The target is a protein containing a peptidase C39-like domain.

Target sequence: MKIDPRAFSKDGFLKDQDYLSNFPYGRYPTSFNGCGWVAIYNAEYAAGRGIAVEAVYEAMRRILPYEGTHGTPFPTMVRYFKEKHIPIARIYGSGEELVRIVRESAAPRGILRYIEGREPHYIAFVRVSDETPARYRFFNAADGKEDFVETMEYFRREHLGGRRVVRLLLPGEEREDARARCKNHIVDAKWSEHLPRRCVQYPVLRRKNSFEPLSGIGRGA

The site on it was made largely of loops, with contributions from helices and strands, and offered a mix of aromatic and charged side chains. The binder was a 124-residue nanobody (VHH).

Starting design: QVQLVESGGGLVQTGDSLRLSCAASGRTFGIDTMGWFRQAPGKERELVAAIGASGRRTYYADFAKGRFTISRDNAKNMLYLRMSSLKPEDTAVYYCAANELDEDEDSVSVYEYWGQGTQVTVSS

Predicted starting complex, target first:
């Protein structure tokens, strides 16, 4: 299958699922229901794993339940990382807690499941600054924005609207193998302070140590 | 529970237009995707059109493109299908469907609700 070049950012992220209508995802085209696998691709690309778009698409298409009538369920997102032996932290909380959780984790990248208005959506984000507060690049937003750079607080305020439930995936970085720095456990946390501090290793943003590996997330990692 | 009730079907002539309505009632706050399906005698049920929770994203089967328009009014909990340029092959029972997601830490349960259907008959 050929990917419309307009789906890509200049640097190779998928910025707009509307250009992926030729990628069936269950009974619907990816443009309708495919934000989950698009977010996984962007997170994998940011991690430098060299995974082709088509490889992520086929892996997710293969495990998609219910013919994609309900988009990508959150357990299906998790299953992708489990099958690849990539350690992840799963965090369940509110939009108000999102800023704290991301700050305390020092996560260089992640995937957020959220509701904007009435629209459930998955969005990948990548830390792009070492400022305080840090800035993140977001891809393929629910409101049709392609990619943009904002603080997590700005994103929360403009897109989450208060105390909505969110789900967060913080995948680890692999040097040679998904198991390199982590025991390949999924961390379940509802406002948890006990994120694994050594389970993930994040891409360097000019000052690697300012992002403290996500293995010990929470209280100042 | 969610209840779905279709209306607006009937007998029409080739080339006519018709608007189907679907009223949702009950615990509707968790409803995500809604859609119209149809089933002609002796055929499998097929998707006609679907619309996302906000109304922003729509999908149409090839036979519906350019002739049918799906819309929803979330304030009234209504789903609509405007059908134009009707053909005898559009003769079917039309069903409203709605999906609800129920999430927990380890799973997503999906609930699918269906209306009773409304007959559309297009005579030649």
């Amino acid at each position: 299958m050929k990917i419309d070049p307009r789906a890509f950012s200049k640097d190779g992220f998928l910025k707009d699922q509307d250009y992926l209508s030729n990628f069936p995802y269950g009974r619907y085209p990816t443009s309708f229901n495919g934000c989950g696998w698009v977010a996984i691709y962007n997170a994998e690309y940011a991690a430098g794993r060299g995974i082709a778009v088509e490889a992520v698409y086929e892996a997710m298409r293969r495990i998609l339940p219910y013919e994609g009538t309900h988009g990508t369920p959150f357990p299906t997102m998790v299953r992708y990382f489990k099958e690849k032996h990539i350690p992840i932290a799963r965090i369940y909380g509110s939009g108000e807690e999102l800023v704290r959780i991301v700050r305390e984790s020092a996560a260089p990248r992640g995937i957020l499941r959220y509701i904007e208005g009435r629209e459930p959506h998955y969005i990948a984000f990548v830390r792009v600054s070492d400022e305080t507060p840090a800035r993140y690049r977001f891809f393929n937003a629910a409101d049709g924005k392609e990619d943009f750079v904002e603080t997590m607080e700005y994103f929360r305020r403009e897109h989450l609207g208060g105390r909505r439930v969110v789900r967060l995936l913080l995948p680890g970085e692999e040097r040679e193998d998904a198991r390199a720095r982590c025991k390949n456990h999924i961390v379940d946390a509802k406002w948890s302070e006990h994120l694994p501090r050594r389970c993930v290793q994040y891409p360097v943003l000019r000052r690697k140590n300012s992002f403290e590996p996500l293995s010990g997330i929470g209280r100042g990692a | 529970q969610v209840q779905l009730v279709e209306s607006g079907g009937g007998l029409v002539q080739t080339g006519d237009s018709l608007r189907l309505s679907c009223a949702a009632s009950g615990r509707t706050f968790g409803i995500d995707t809604m859609g119209w399906f149809r089933q002609a005698p002796g055929k499998e049920r097929e998707l006609v059109a679907a619309i996302g929770a906000s109304g922003r994203r729509t999908y149409y089967a090839d036979f519906a493109k350019g002739r049918f328009t799906i819309s929803r009014d979330n304030a009234k909990n209504m789903l609509y299908l405007r059908m134009s340029s009707l053909k005898p092959e559009d003769t079917a029972v039309y069903y409203c469907a709605a999906n609800e997601l129920d999430e927990d830490e380890d799973s997503v349960s999906v609930y699918e609700y269906w209306g009773q259907g409304t007959q559309v008959t297009v005579s030649s």

All structures and changes in binding were computed from predicted interfaces, and none was measured. Residues are numbered sequentially along each chain, not by an antibody scheme.

## Round 1: Y59W

In the nanobody's CDR2, Y59 rested against target Y28, P29 and F32. With Y59W, the design ranked far worse than the start, which remained the current lead. No reliable pose emerged, but the larger indole may have been too bulky for this ring-lined patch.

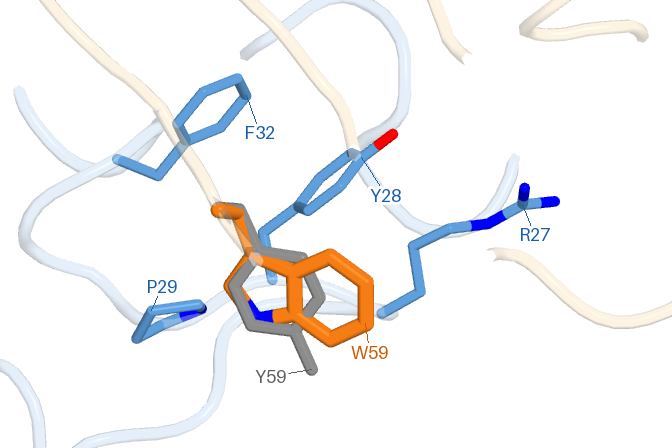
Y59W overlaid on the earlier pose, with the old side chain in gray, the new one in orange and target R27, Y28, P29 and F32 in blue. Here and below, any dashes link polar atoms that lie close in one sampled model; the text follows the consensus of the predictions, so the two can differ.

## Round 2: R56L and D106R

R56L replaced a CDR2 arginine lying against target D143, and D106R reversed a CDR3 charge paired with target R90. The pair was predicted to be very harmful. The complex could not be modelled with confidence. Repulsion from R90 is a plausible cause, though neither substitution was tested alone.

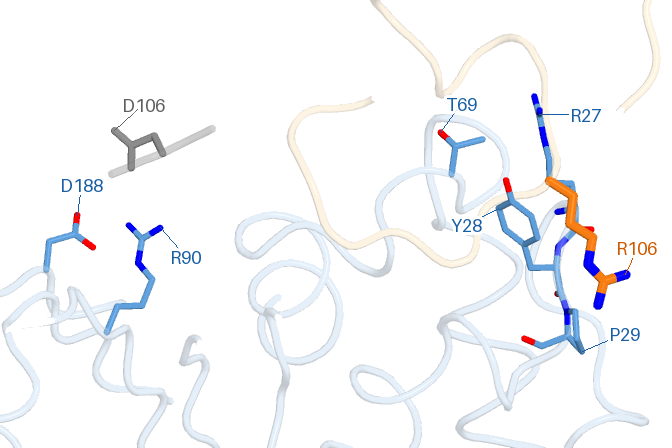
D106R overlaid on the earlier pose, with target residues including R27, T69 and R90.

## Round 3: T33I and N99Y

T33I altered a CDR1 contact with target F32, and N99Y a CDR3 contact with target H70. This design ranked better and became the current lead. I33 stayed against F32, Y99 touched target T69 as well as H70, and binder Y111 and E103 gained backbone hydrogen bonds to target H70 and R167, respectively. Larger, less polar side chains probably covered this surface more fully, though the credit cannot be divided between them.

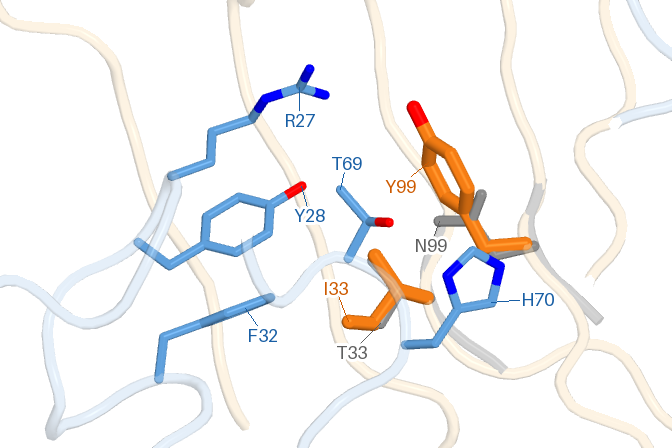
T33I and N99Y with target R27, Y28, F32, T69 and H70, the old binder overlaid on the new pose.

## Round 4: Y59L and Y111E

Y59L changed the tyrosine on target Y28, P29 and F32, while Y111E changed the CDR3 residue whose backbone bonded to target H70. The variant was predicted to bind much more weakly. L59 kept the same neighbours, but E111 had no stable partner, and a shift in pose took framework F37 and L47 off target R27. Leucine may have been a poor substitute for a flat ring, although the glutamate could also have contributed.

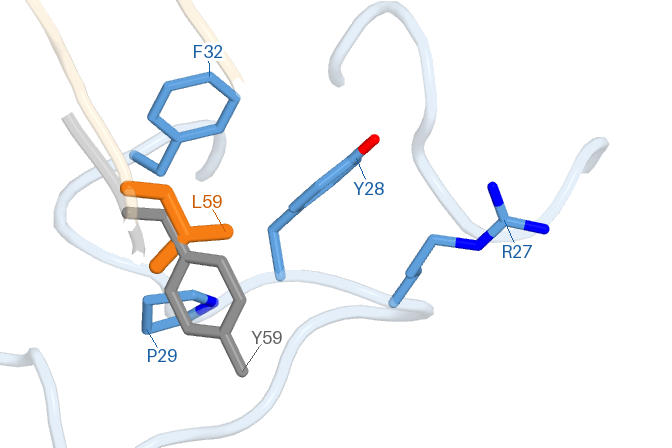
Y59L beside target R27, Y28, P29 and F32.

## Round 5: I31H and Y59R

CDR1 residue I31 bonded through its backbone to target R118, and Y59 still lay on the patch around target Y28. Together, I31H and Y59R ranked far worse, giving no dependable pose. A charge in that largely nonpolar patch may have been costly, but the histidine's effect was not separated.

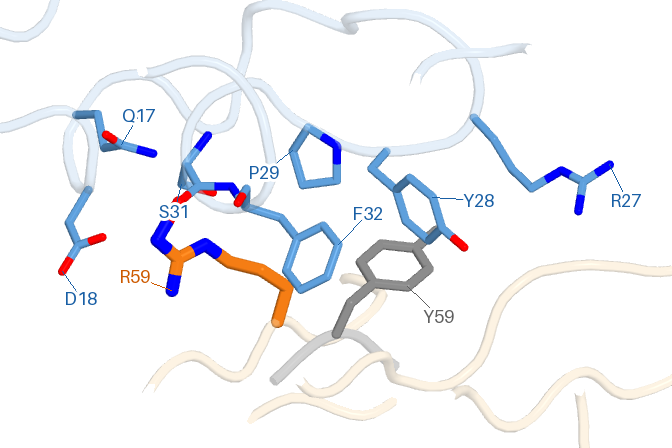
Y59R with target residues including R27, Y28, P29 and F32.

## Round 6: V110F

V110F enlarged a CDR3 side chain that touched target Y66 and H70. It was predicted to be harmful. F110 kept both contacts and added target T69, while binder Y111 lost its backbone bond to H70. The rigid ring may have crowded this target loop despite touching more of it.

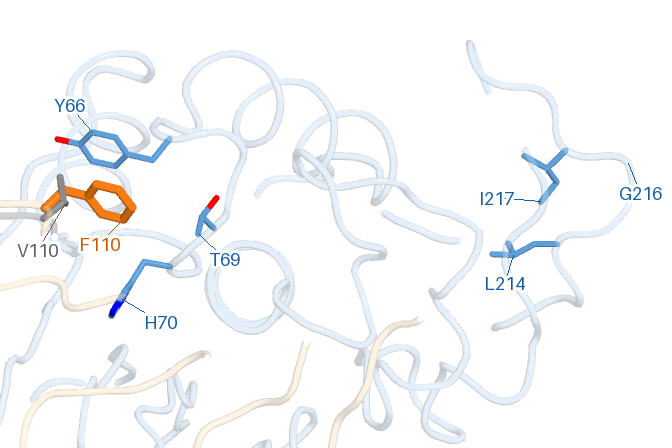
V110F beside target Y66, T69 and H70.

## Round 7: D32N and V110F

V110F, at the contact with target Y66 and H70, was next paired with D32N, at a CDR1 contact with target P120. The combination ranked worse than the current lead. In a shifted pose, N32 hydrogen-bonded to H70 and F110 lay against target Y66 and T69, but neither F110 nor binder Y99 packed against H70. The new bond apparently did not make up for the phenylalanine.

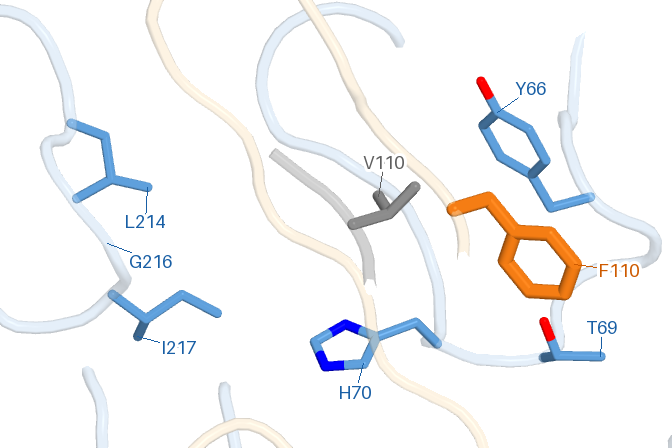
V110F in the double variant, near target Y66, T69 and H70.

## Round 8: A53Y

A53 in CDR2 sat against target R118 and E119. With A53Y, the nanobody was predicted to bind more weakly. The tyrosine added contact with target G117 and a backbone bond to E119, but the pose moved and framework N74 lost its hold on R118. The large ring probably fitted only by displacing its surroundings.

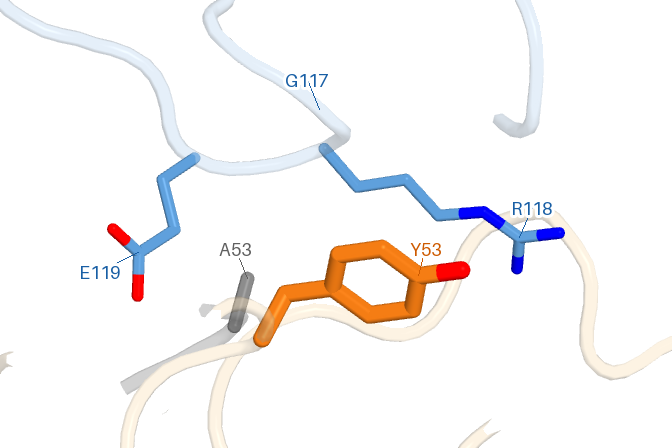
A53Y with target G117, R118 and E119.

## Round 9: F29L and R56S

F29L changed a CDR1 residue that only grazed target R118, and R56S removed a side chain salt-bridged to target D143. The result ranked far worse, with no trustworthy pose to explain why. Phenylalanine at this position often supports the CDR1 fold, so loop shape may have mattered alongside the loss of the long arginine.

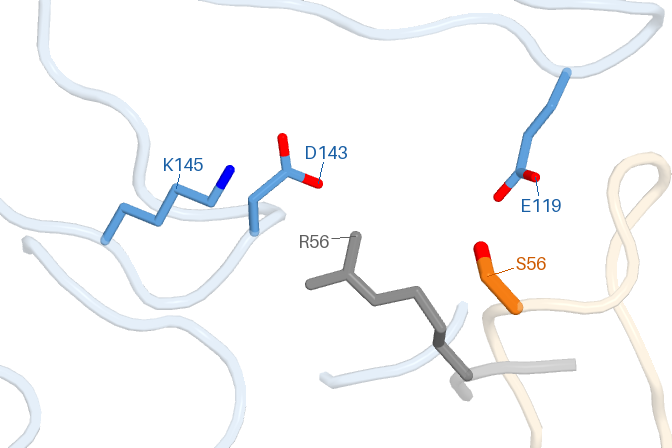
R56S near target E119, D143 and K145.

## Round 10: T28D and S107G

The backbone of CDR1 residue T28 bonded to target R118, whereas S107 in CDR3 had no lasting target contact. T28D with S107G was predicted to be very harmful. The binder could not be placed reliably, and the earlier contacts do not explain the loss, since an aspartate near an arginine would ordinarily seem favorable.

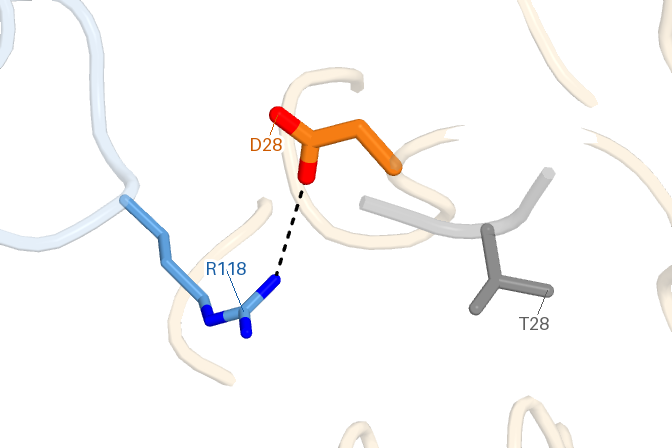
T28D beside target R118.

## Round 11: R57V and E105I

R57V replaced a CDR2 arginine that formed a salt bridge with target D18, bonded to the target S31 backbone and leaned on target F32. E105I replaced a CDR3 residue that met target Y92 through packing and a backbone bond. Predicted binding was much weaker, and the pose was uncertain. Valine cannot reproduce arginine's reach or polar bonds, making it a likely but unproven cause.

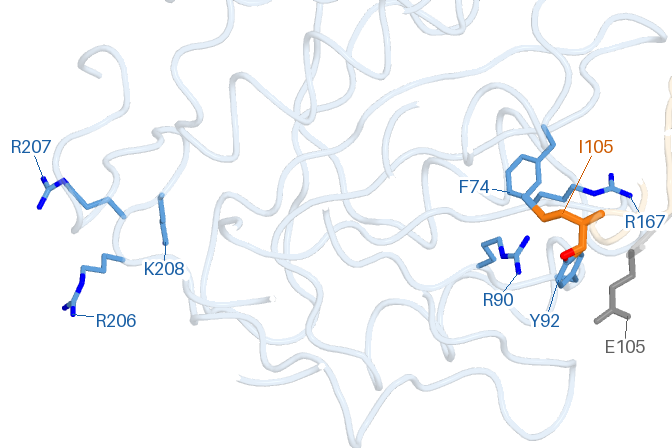
E105I with target residues including F74, R90, Y92 and R167.

## Round 12: E105G and S107T

E105G removed the side chain lying on target Y92, and S107T added a methyl group to a residue without a stable partner. The design ranked better and became the current lead, retaining T33I and N99Y. The pose shifted, with G105 only brushing target Y92 and R167 and T107 still unengaged. These contacts do not account for the gain, though CDR3 may have settled into an easier conformation.

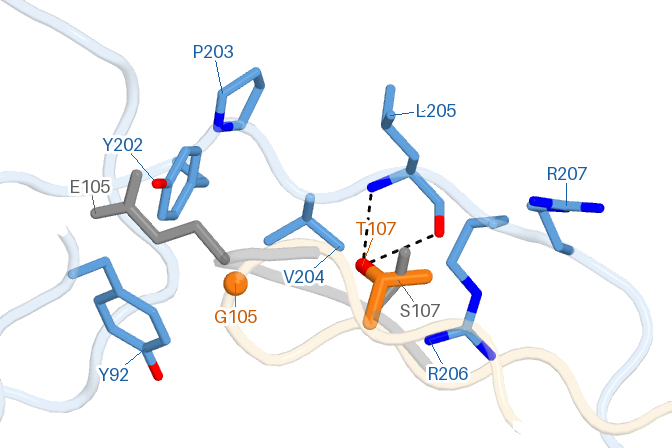
E105G and S107T with target Y92 and Y202 through R207, the old binder overlaid on the new pose.

## Round 13: L101W

L101 in CDR3 nestled against target H70 and P73. L101W ranked far worse. The tryptophan kept H70 but exchanged P73 for target I115. As the pose moved, binder Y99 came off H70, D32 left target P120, and E103 lost its bond to the target F74 backbone. The indole was probably too large for the space that leucine filled.

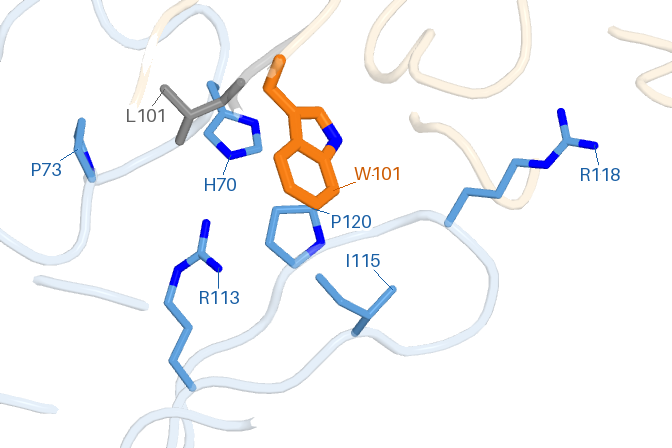
L101W among target H70, P73, R113, I115, R118 and P120.

## Round 14: I51F and R57N

In CDR2, I51 made only glancing contact with target F32, while R57 now lay on F32 and bonded to the target A142 backbone. Combining I51F and R57N was predicted to weaken binding greatly. No credible pose was found. Asparagine may have been too short to stand in for arginine, or phenylalanine may have disturbed the nanobody's own packing.

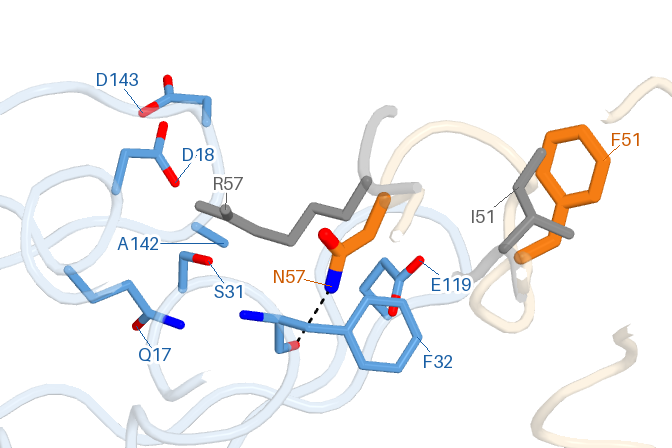
I51F and R57N with target residues including D18, S31, F32 and A142.

## Round 15: G52K

G52K added a long side chain at a CDR2 position that scarcely reached target F32 and E119. It was predicted to be helpful and was carried into the current lead. K52 packed against both residues. The pose adjusted, bringing binder R57 onto target Q17, while R56 traded its salt bridge with target D143 for a bond to that residue's backbone and I31 lost its bond to target R118. Lysine probably filled a gap, with its charge suited to the acidic surroundings, although it formed no modelled salt bridge.

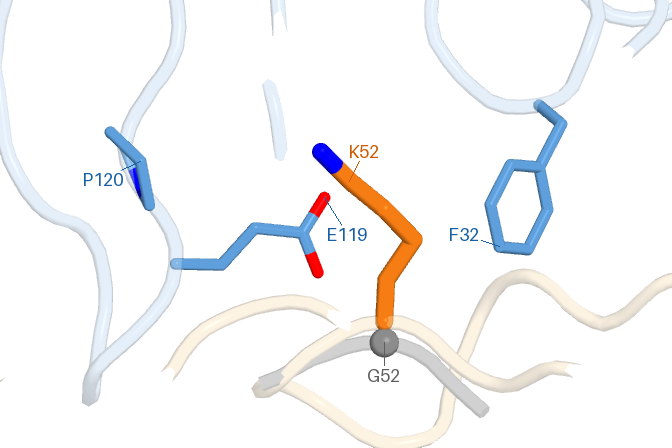
G52K beside target F32, E119 and P120.

## Round 16: S109T

S109T changed a CDR3 serine that had no persistent target contact. It was predicted to be harmless, but brought no gain and was not kept. T109 also found no partner, which may explain the tolerance, even though the pose shifted and binder R57 lost its bond to target A142.

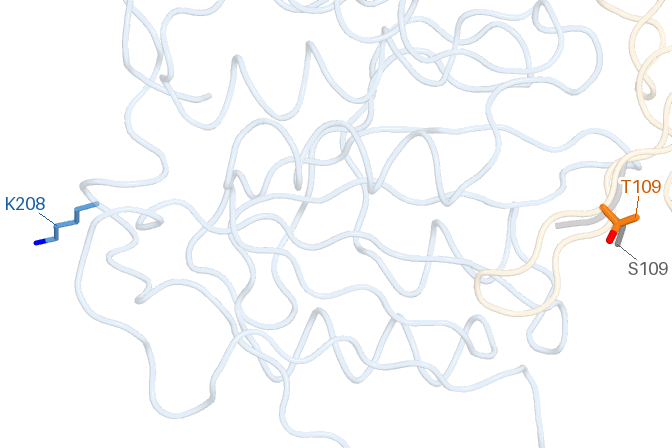
S109T with target K208.

## Round 17: V110L and Y111K

V110L changed the contact with target Y66 and H70, and Y111K the neighbour whose backbone bonded to H70. The pair ranked about level with the current lead and was not adopted. In a shifted pose, L110 touched target Y66 and T69, and K111 made no consistent contact. Gains such as a backbone bond from binder V108 to Y66 may have offset losses such as binder R56's contacts with target D143. The Y111 bond thus appeared dispensable.

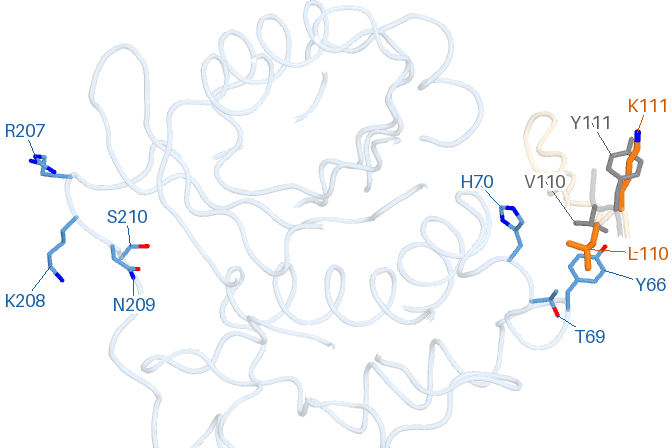
V110L and Y111K with target Y66, T69, H70 and R207 through S210.

## The final design

The best design was the lead from round 15, carrying T33I, G52K, N99Y, E105G and S107T. It ranked far better than the start, and its interface was predicted with confidence.

Final sequence: QVQLVESGGGLVQTGDSLRLSCAASGRTFGIDIMGWFRQAPGKERELVAAIKASGRRTYYADFAKGRFTISRDNAKNMLYLRMSSLKPEDTAVYYCAAYELDEDGDTVSVYEYWGQGTQVTVSS

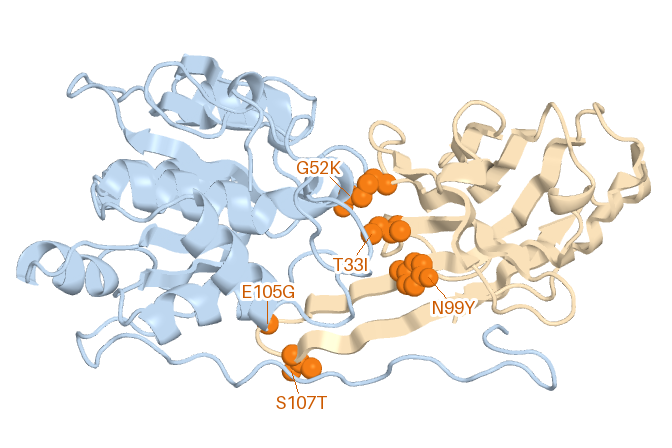
The whole final complex, with the target in pale blue, the binder in pale orange and side chains that differ from the start as orange spheres.

## What this target wants from a binder

Around target Y28, P29 and F32, the predictions favored tyrosine at binder position 59 and a long arginine at 57, which also reached target D18. Every variant that changed Y59, R57 or the neighbouring R56 ranked far worse, although only Y59W was tested alone. Lysine at 52, spanning target F32 and E119, was the one gain traceable to a single substitution.

Nonpolar I33 and aromatic Y99 were favored as a pair, covering target F32, T69 and H70. Nearby, binder L101 lay on target H70 and P73, while the acidic E103, never varied, paired with target R113. Glycine at 105 and threonine at 107 were also favored together, for reasons the contacts did not reveal.

The predictions argued against large rings where smaller side chains already made contact, as at binder positions 53, 101 and 110. Modest change was tolerated at 109, as was leucine at 110 with lysine at 111. Overall, they favored filling open space while preserving the packing around target F32 and H70.